# Substitutions in a minibinder against MazF

The target is MazF (transcriptional modulator of MazE/toxin) from Eubacteriales.

Target sequence: MPNPGEVVVTNFAYSDLSGAKVRPALVVSKPEFTAVTGLVVVAAISGQPVKNVFEYALNNWKEAGLNLPSKVCAGKLFAVNSSLVKKIGELSESDFVEVKKLLANALV

Starting binder: SMERIALRTLRRAKGDPHAGIFLAVVLLLGVPDTPEELKELFRQFKRKVFSVTDEEFDALNALIDKVAEEEANE

Co-folded model of the target and the binder:
Amino acid sequence: MPNPGEVVVTNFAYSDLSGAKVRPALVVSKPEFTAVTGLVVVAAISGQPVKNVFEYALNNWKEAGLNLPSKVCAGKLFAVNSSLVKKIGELSESDFVEVKKLLANALV
Amino acid sequence: SMERIALRTLRRAKGDPHAGIFLAVVLLLGVPDTPEELKELFRQFKRKVFSVTDEEFDALNALIDKVAEEEANE
Repeated sequence: MPNPGEVVVTNFAYSDLSGAKVRPALVVSKPEFTAVTGLVVVAAISGQPVKNVFEYALNNWKEAGLNLPSKVCAGKLFAVNSSLVKKIGELSESDFVEVKKLLANALV
Repeated sequence: SMERIALRTLRRAKGDPHAGIFLAVVLLLGVPDTPEELKELFRQFKRKVFSVTDEEFDALNALIDKVAEEEANE
């Protein structure tokens, strides 16, 4: 069961035309969500520069299992089948705290 | 409990991706103490995050109320 703060790779259907590339993403759903739905909710991870207030440049991207400096896009949330995700790492506590602040701002 | 209400609402939302994403974030960050507060958070989510239709908005709110009523009667 994927846990919040874990970094995963997954295939997105809309990205398969670009050469079936797996893409990194951050798990934001709890296992209880997955038990009910069979799904994991993820926020997109990208190596592109931060462009808006809903994006956060990871301080500890290497520890998280990423190959290059990366951001979390808290405004790009997707539900994917839990069978399609594979864990590659997890965010540091300090990085995940900052991402949760962005998610909270989206709700308030 | 509001966590039980959130999970039961999720079970009934059946593949509504906006309701699912909203409830996943609320479960992560902490479910508010009342159904009214939960509905207010969903209104903020609709306004800020993207294209939740009026129909999706009304359906989730009604489902939250229905689940809360059922929980109170158990």

All structures and binding changes here come from computer prediction, not from laboratory measurement.

## 1. Gly20 to Ala

Gly20, in the binder's second helix, grazes target Phe33 and Val41. How does binding shift, if at all, with alanine here?

Predicted binding shifts upward. Ala20 rests against Phe33, and its methyl group probably fills a small gap while steadying the helix. This candidate becomes the parent sequence.

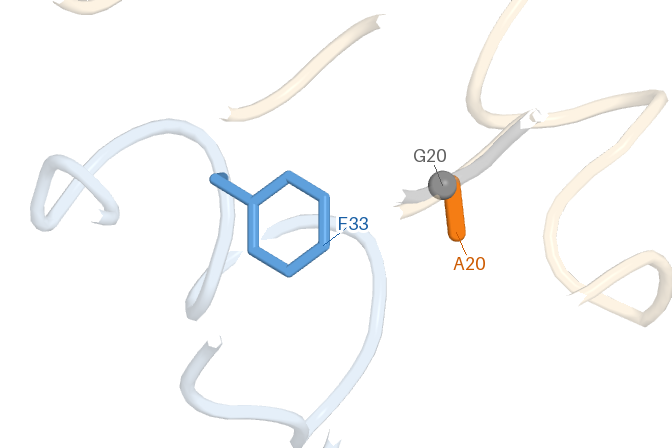
Binder Gly20 to Ala is shown with the old residue gray, the new one orange and target Phe33 blue. Here and below, any dashes link polar atoms that lie close in one sampled model; only those that persist from model to model count as bonds in the text.

## 2. Leu27 to Phe

Further along that helix, Leu27 lightly touches target Lys30. Does phenylalanine compromise recognition?

Yes, modelled recognition suffers. Phe27 meets target Lys30 and Glu32, with a backbone hydrogen bond to Lys30, but binder Leu7 loses Glu32. The ring may gain its contacts by displacing a neighbour.

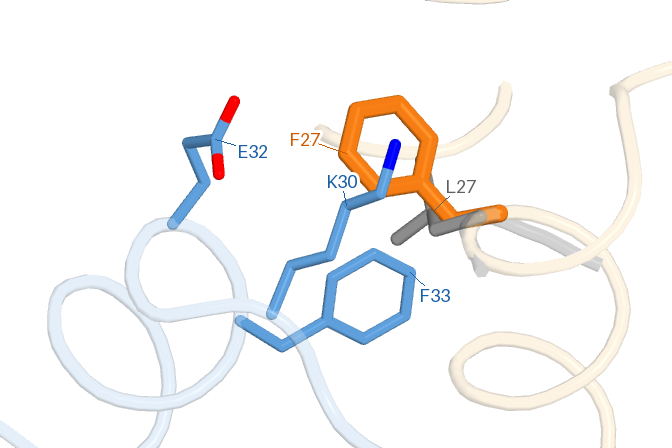
Binder Leu27 to Phe appears with target Lys30, Glu32 and Phe33.

## 3. Leu10 to Asn

Leu10, in the binder's first helix, lies against target Phe33, Val36 and Thr37. Is an asparagine candidate worth synthesizing for tighter binding?

No, it is predicted to bind far worse. Asn10 gives up Val36, and binder Ala20 loses Phe33. A polar amide probably suits this largely nonpolar patch poorly.

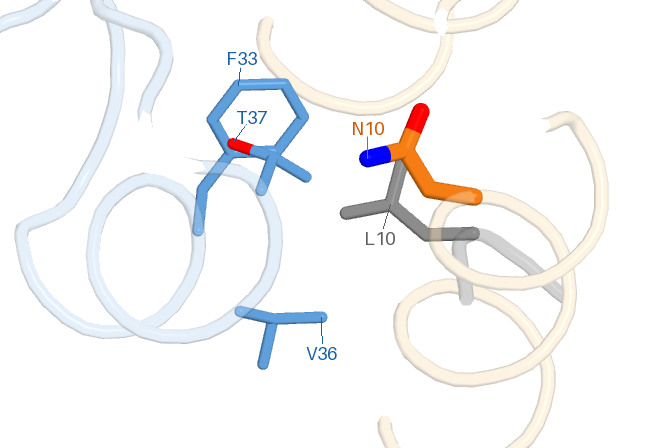
Binder Leu10 to Asn appears with target Phe33, Val36 and Thr37.

## 4. Arg11 to Ser

Next door, binder Arg11 leans on target Val36. Is serine's effect on affinity positive, negative or null?

About null, by prediction, so the parent sequence stays. Ser11 hardly reaches Val36, suggesting that this contact contributes little.

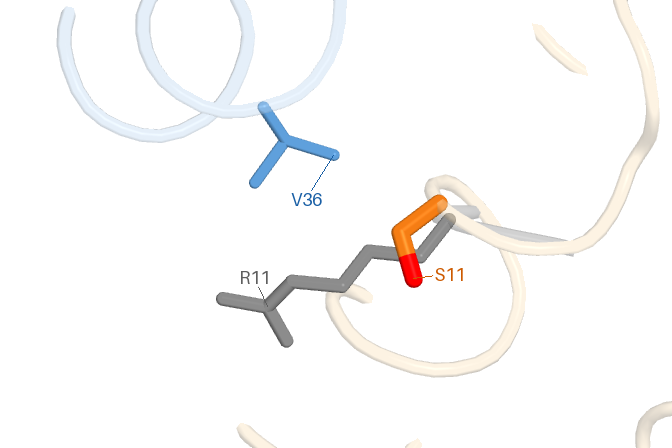
Binder Arg11 to Ser appears with target Val36.

## 5. Lys48 to Ile

Lys48, in the binder's third helix, touches target Ala106 and hydrogen-bonds to the backbone of target Val108. Would isoleucine hurt the binder's grip?

Yes, the computed grip weakens greatly. Ile48 keeps Ala106, but its hydrocarbon side chain cannot make the hydrogen bond, a likely part of the cost.

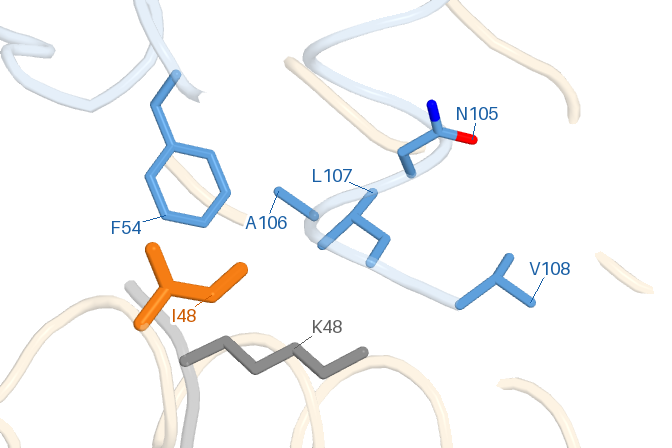
Binder Lys48 to Ile appears with target Phe54 and Asn105 through Val108.

## 6. Val25 to His

Val25, in the binder's second helix, sits against target Leu107. Which way, if any, does histidine move binding?

Sharply downward, in the prediction. The candidate cannot be placed reliably, so its contacts are unknown. A larger, polar ring may fit badly beside the leucine.

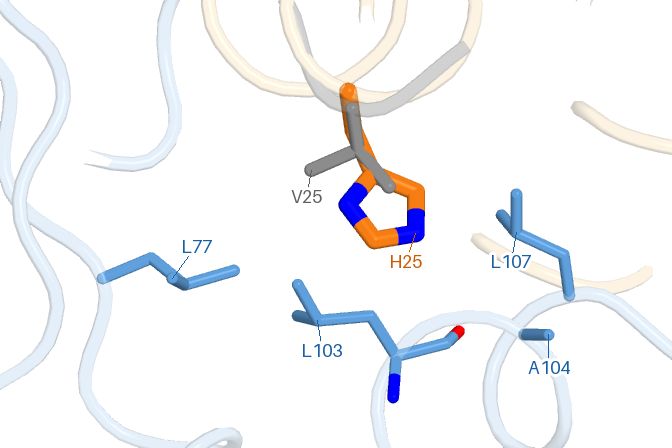
Binder Val25 to His is laid onto the parent sequence's pose, beside target Leu77, Leu103, Ala104 and Leu107.

## 7. Leu10 to Phe

Binder Leu10 contacts target Phe33, Val36 and Thr37. Does an aromatic substitution impair recognition?

Yes, predicted recognition is badly impaired. Phe10 retains Phe33 and Thr37 but loses Val36, and binder Ala20 parts from Phe33. Being nonpolar seems insufficient: the ring may crowd the interface.

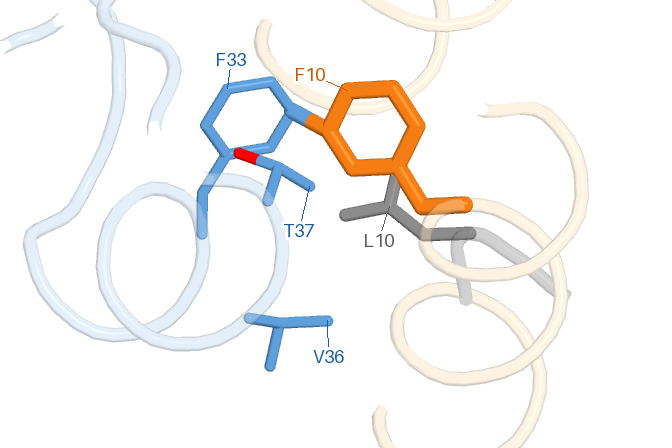
Binder Leu10 to Phe appears with target Phe33, Val36 and Thr37.

## 8. Leu7 to Asp

Leu7, in the binder's first helix, rests on target Glu32. If the goal is tighter binding, is aspartate worth making?

No, much weaker binding is expected, and no dependable bound arrangement emerges. Repulsion between aspartate and Glu32, both negatively charged, is a plausible cause.

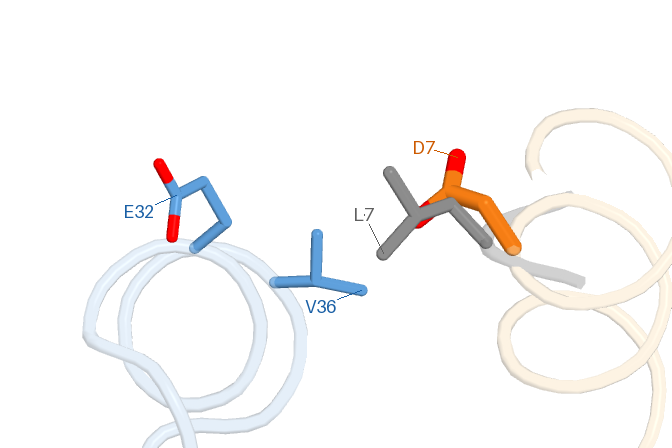
Binder Leu7 to Asp appears with target Glu32 and Val36.

## 9. Leu28 to Gln

Leu28, in the binder's second helix, nestles among target Pro4, Val28, Phe96 and Lys100. Is glutamine positive, negative or neutral for affinity?

Strongly negative, as computed, with the binder's placement left uncertain. This mostly hydrophobic pocket probably offers an amide little in exchange for the water it sheds.

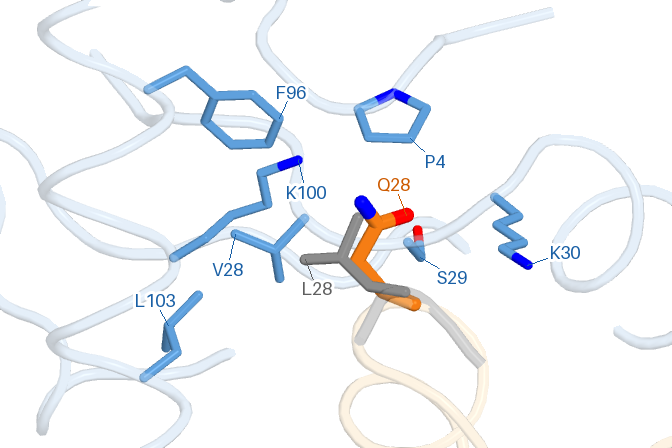
Binder Leu28 to Gln appears with target residues including Pro4, Val28, Phe96 and Lys100.

## 10. Leu28 to Val

Binder Leu28 still occupies that pocket. Would valine loosen its hold on the target?

Yes, the modelled hold is far weaker, again without a trustworthy pose. Valine is nonpolar but shorter and branched near the backbone, so leucine's reach and shape probably matter too.

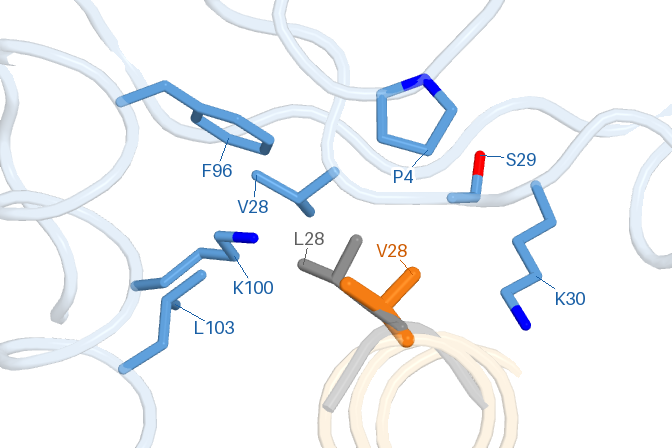
Binder Leu28 to Val appears with target residues including Pro4, Val28, Phe96 and Lys100.

## 11. Lys48 to Ala

Binder Lys48 meets target Ala106 and bonds to the Val108 backbone. What happens to binding when it is trimmed to alanine?

Predicted binding falls. Ala48 only brushes Ala106, and the missing hydrogen bond again offers a likely explanation.

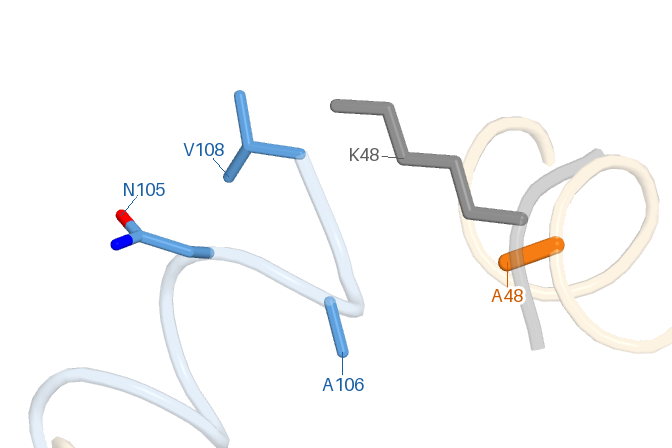
Binder Lys48 to Ala appears with target Asn105, Ala106 and Val108.

## 12. Gln44 to Arg

Gln44, in the binder's third helix, touches target Leu107. Does arginine compromise recognition?

No, predicted recognition improves greatly, and the substitution joins Ala20 in the parent sequence. Arg44 lies against target Val108, while binder Ile21 loses target Phe78. These contacts hardly explain so large a gain. Attraction to the terminal carboxylate of Val108, which ends the modelled chain, is one possibility.

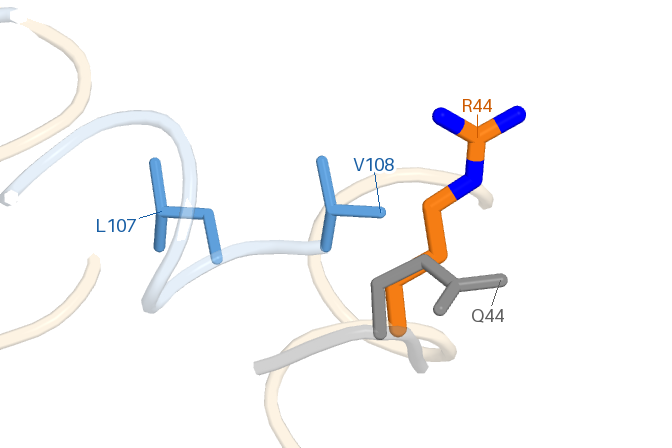
Binder Gln44 to Arg appears with target Leu107 and Val108.

## 13. Leu10 to Met

Binder Leu10 still spans target Phe33, Val36 and Thr37. Does a methionine candidate merit synthesis as a tighter binder?

No, it is expected to bind worse. Met10 keeps only Phe33, although binder Ala24 gains target Ser29. Methionine may retain leucine's bulk without matching its fit.

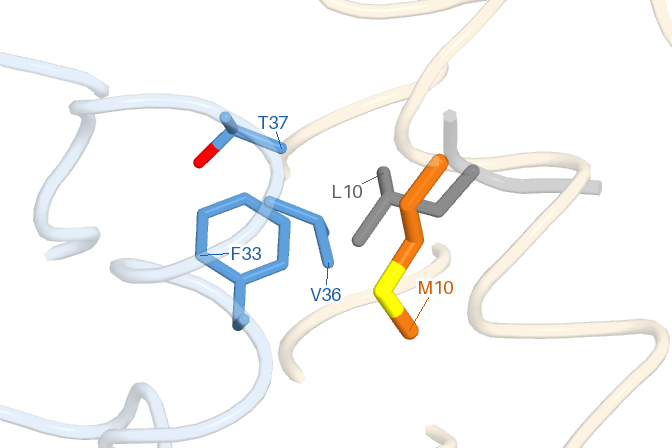
Binder Leu10 to Met appears with target Phe33, Val36 and Thr37.

## 14. Leu10 to Ala

With binder Leu10 on those same target residues, is alanine's effect on affinity positive, negative or null?

Positive, by prediction, and Ala10 enters the parent sequence. It touches only Phe33. Binder Ile21, Ala24 and Leu27 gain target Phe78, Ser29 and Phe33 respectively, while Ala20 loses Phe33. A small side chain here may let the second helix settle more snugly.

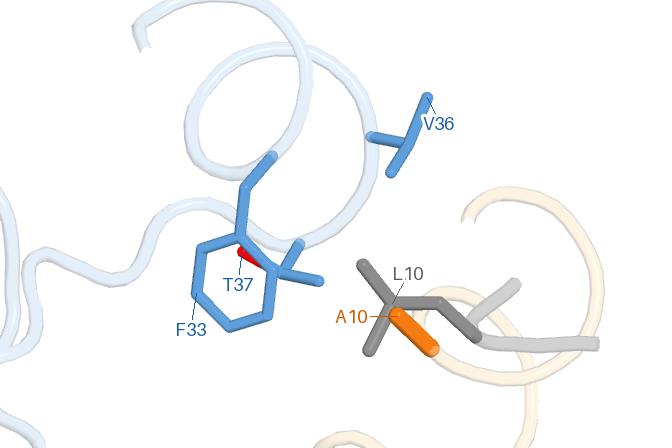
Binder Leu10 to Ala appears with target Phe33, Val36 and Thr37.

## 15. Lys48 to Thr

Binder Lys48 now touches target Leu107 and hydrogen-bonds to the target backbone at Asn105 and Val108. Would threonine hurt the grip?

Yes, computed binding weakens. Thr48 meets target Phe54 and Ala106 instead. Binder Arg44 gains packing and a backbone hydrogen bond at Leu107, binder Phe50 reaches target Leu77, and binder Val25 loses Leu107. The gains apparently cannot replace lysine's hydrogen bonds.

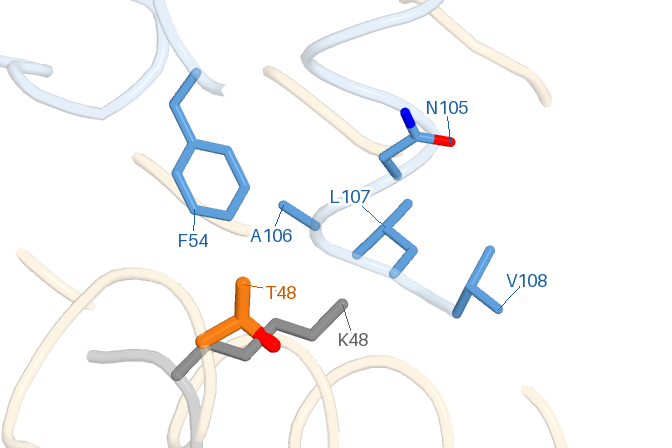
Binder Lys48 to Thr appears with target Phe54 and Asn105 through Val108.

## 16. Phe22 to Tyr

Phe22, in the binder's second helix, has no lasting target contact in the parent sequence. Does adding a hydroxyl shift binding?

Predicted binding drops steeply. Tyr22 reaches target Leu107, which binder Lys48 loses. The hydroxyl may disturb nearby packing, though the contacts leave the size of the drop unexplained.

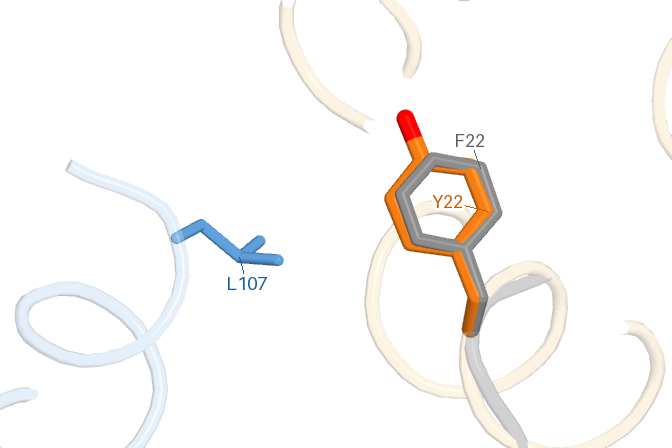
Binder Phe22 to Tyr appears with target Leu107.

## 17. Lys14 to Arg

Lys14, in a binder loop, lies against target Thr37. Does recognition suffer with arginine?

Yes, modelled recognition declines. Arg14 keeps Thr37, but target Leu107 trades binder Val25 and Lys48 for Leu41 and Arg44, the latter also bonding to its backbone. Since charge is preserved, side-chain shape may matter, though the link to this rearrangement is unclear.

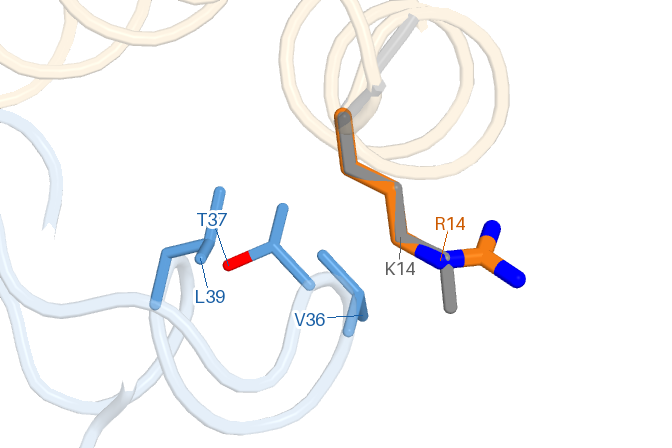
Binder Lys14 to Arg appears with target Val36, Thr37 and Leu39.

## 18. Lys14 to Pro

Binder Lys14 remains against target Thr37. Is proline worth synthesizing for a tighter hold?

No, weaker binding is predicted. Pro14 makes no consistent target contact, binder Val25 loses target Leu107, and binder Phe22 gains target Val108. Proline lacks lysine's reach and may also reshape the loop.

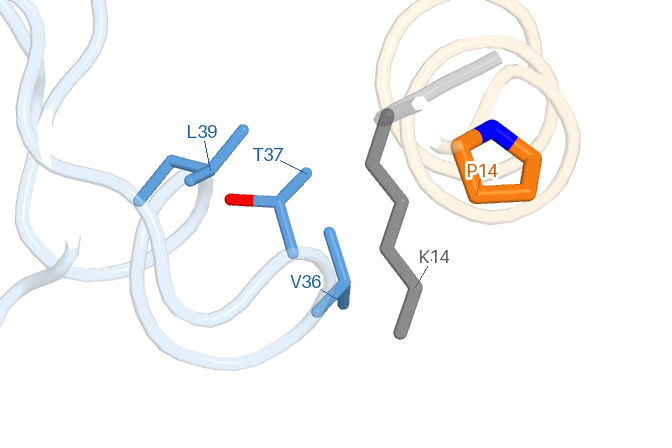
Binder Lys14 to Pro appears with target Val36, Thr37 and Leu39.

## What MazF wants from a binder

The best candidate combines Gly20 to Ala, Gln44 to Arg and Leu10 to Ala. It is predicted to bind far better than the start, with a confidently modelled interface.

Final sequence: SMERIALRTARRAKGDPHAAIFLAVVLLLGVPDTPEELKELFRRFKRKVFSVTDEEFDALNALIDKVAEEEANE

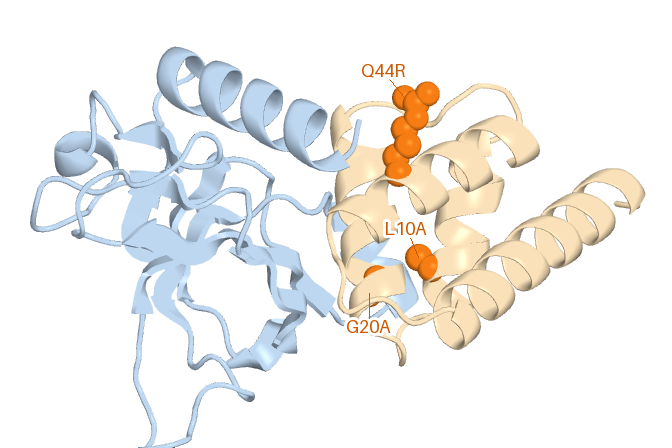
The final complex shows the target pale blue, the binder pale orange and the substituted side chains as orange spheres.

The predictions favor a nonpolar face on the binder's second helix: Ile21 against target Val41, Leu77 and Phe78, Val25 against Leu107, Leu29 against Lys100, Leu103 and Ala104, and Leu28 in the pocket beside Phe96. Near target Phe33 they favor alanine at binder positions 10 and 20 and leucine at 7 and 27. Near the target's C-terminus they favor binder Lys48, with its hydrogen bonds to backbone, and Arg44, although that arginine has no steady contact in the final model. Lysine is preferred at binder position 14, while 11 tolerates serine.

They disfavor polar replacements at 25 and 28, a shorter side chain at 28 or 48, negative charge facing target Glu32, tyrosine at 22, a ring at 27, and bulk or an amide at 10.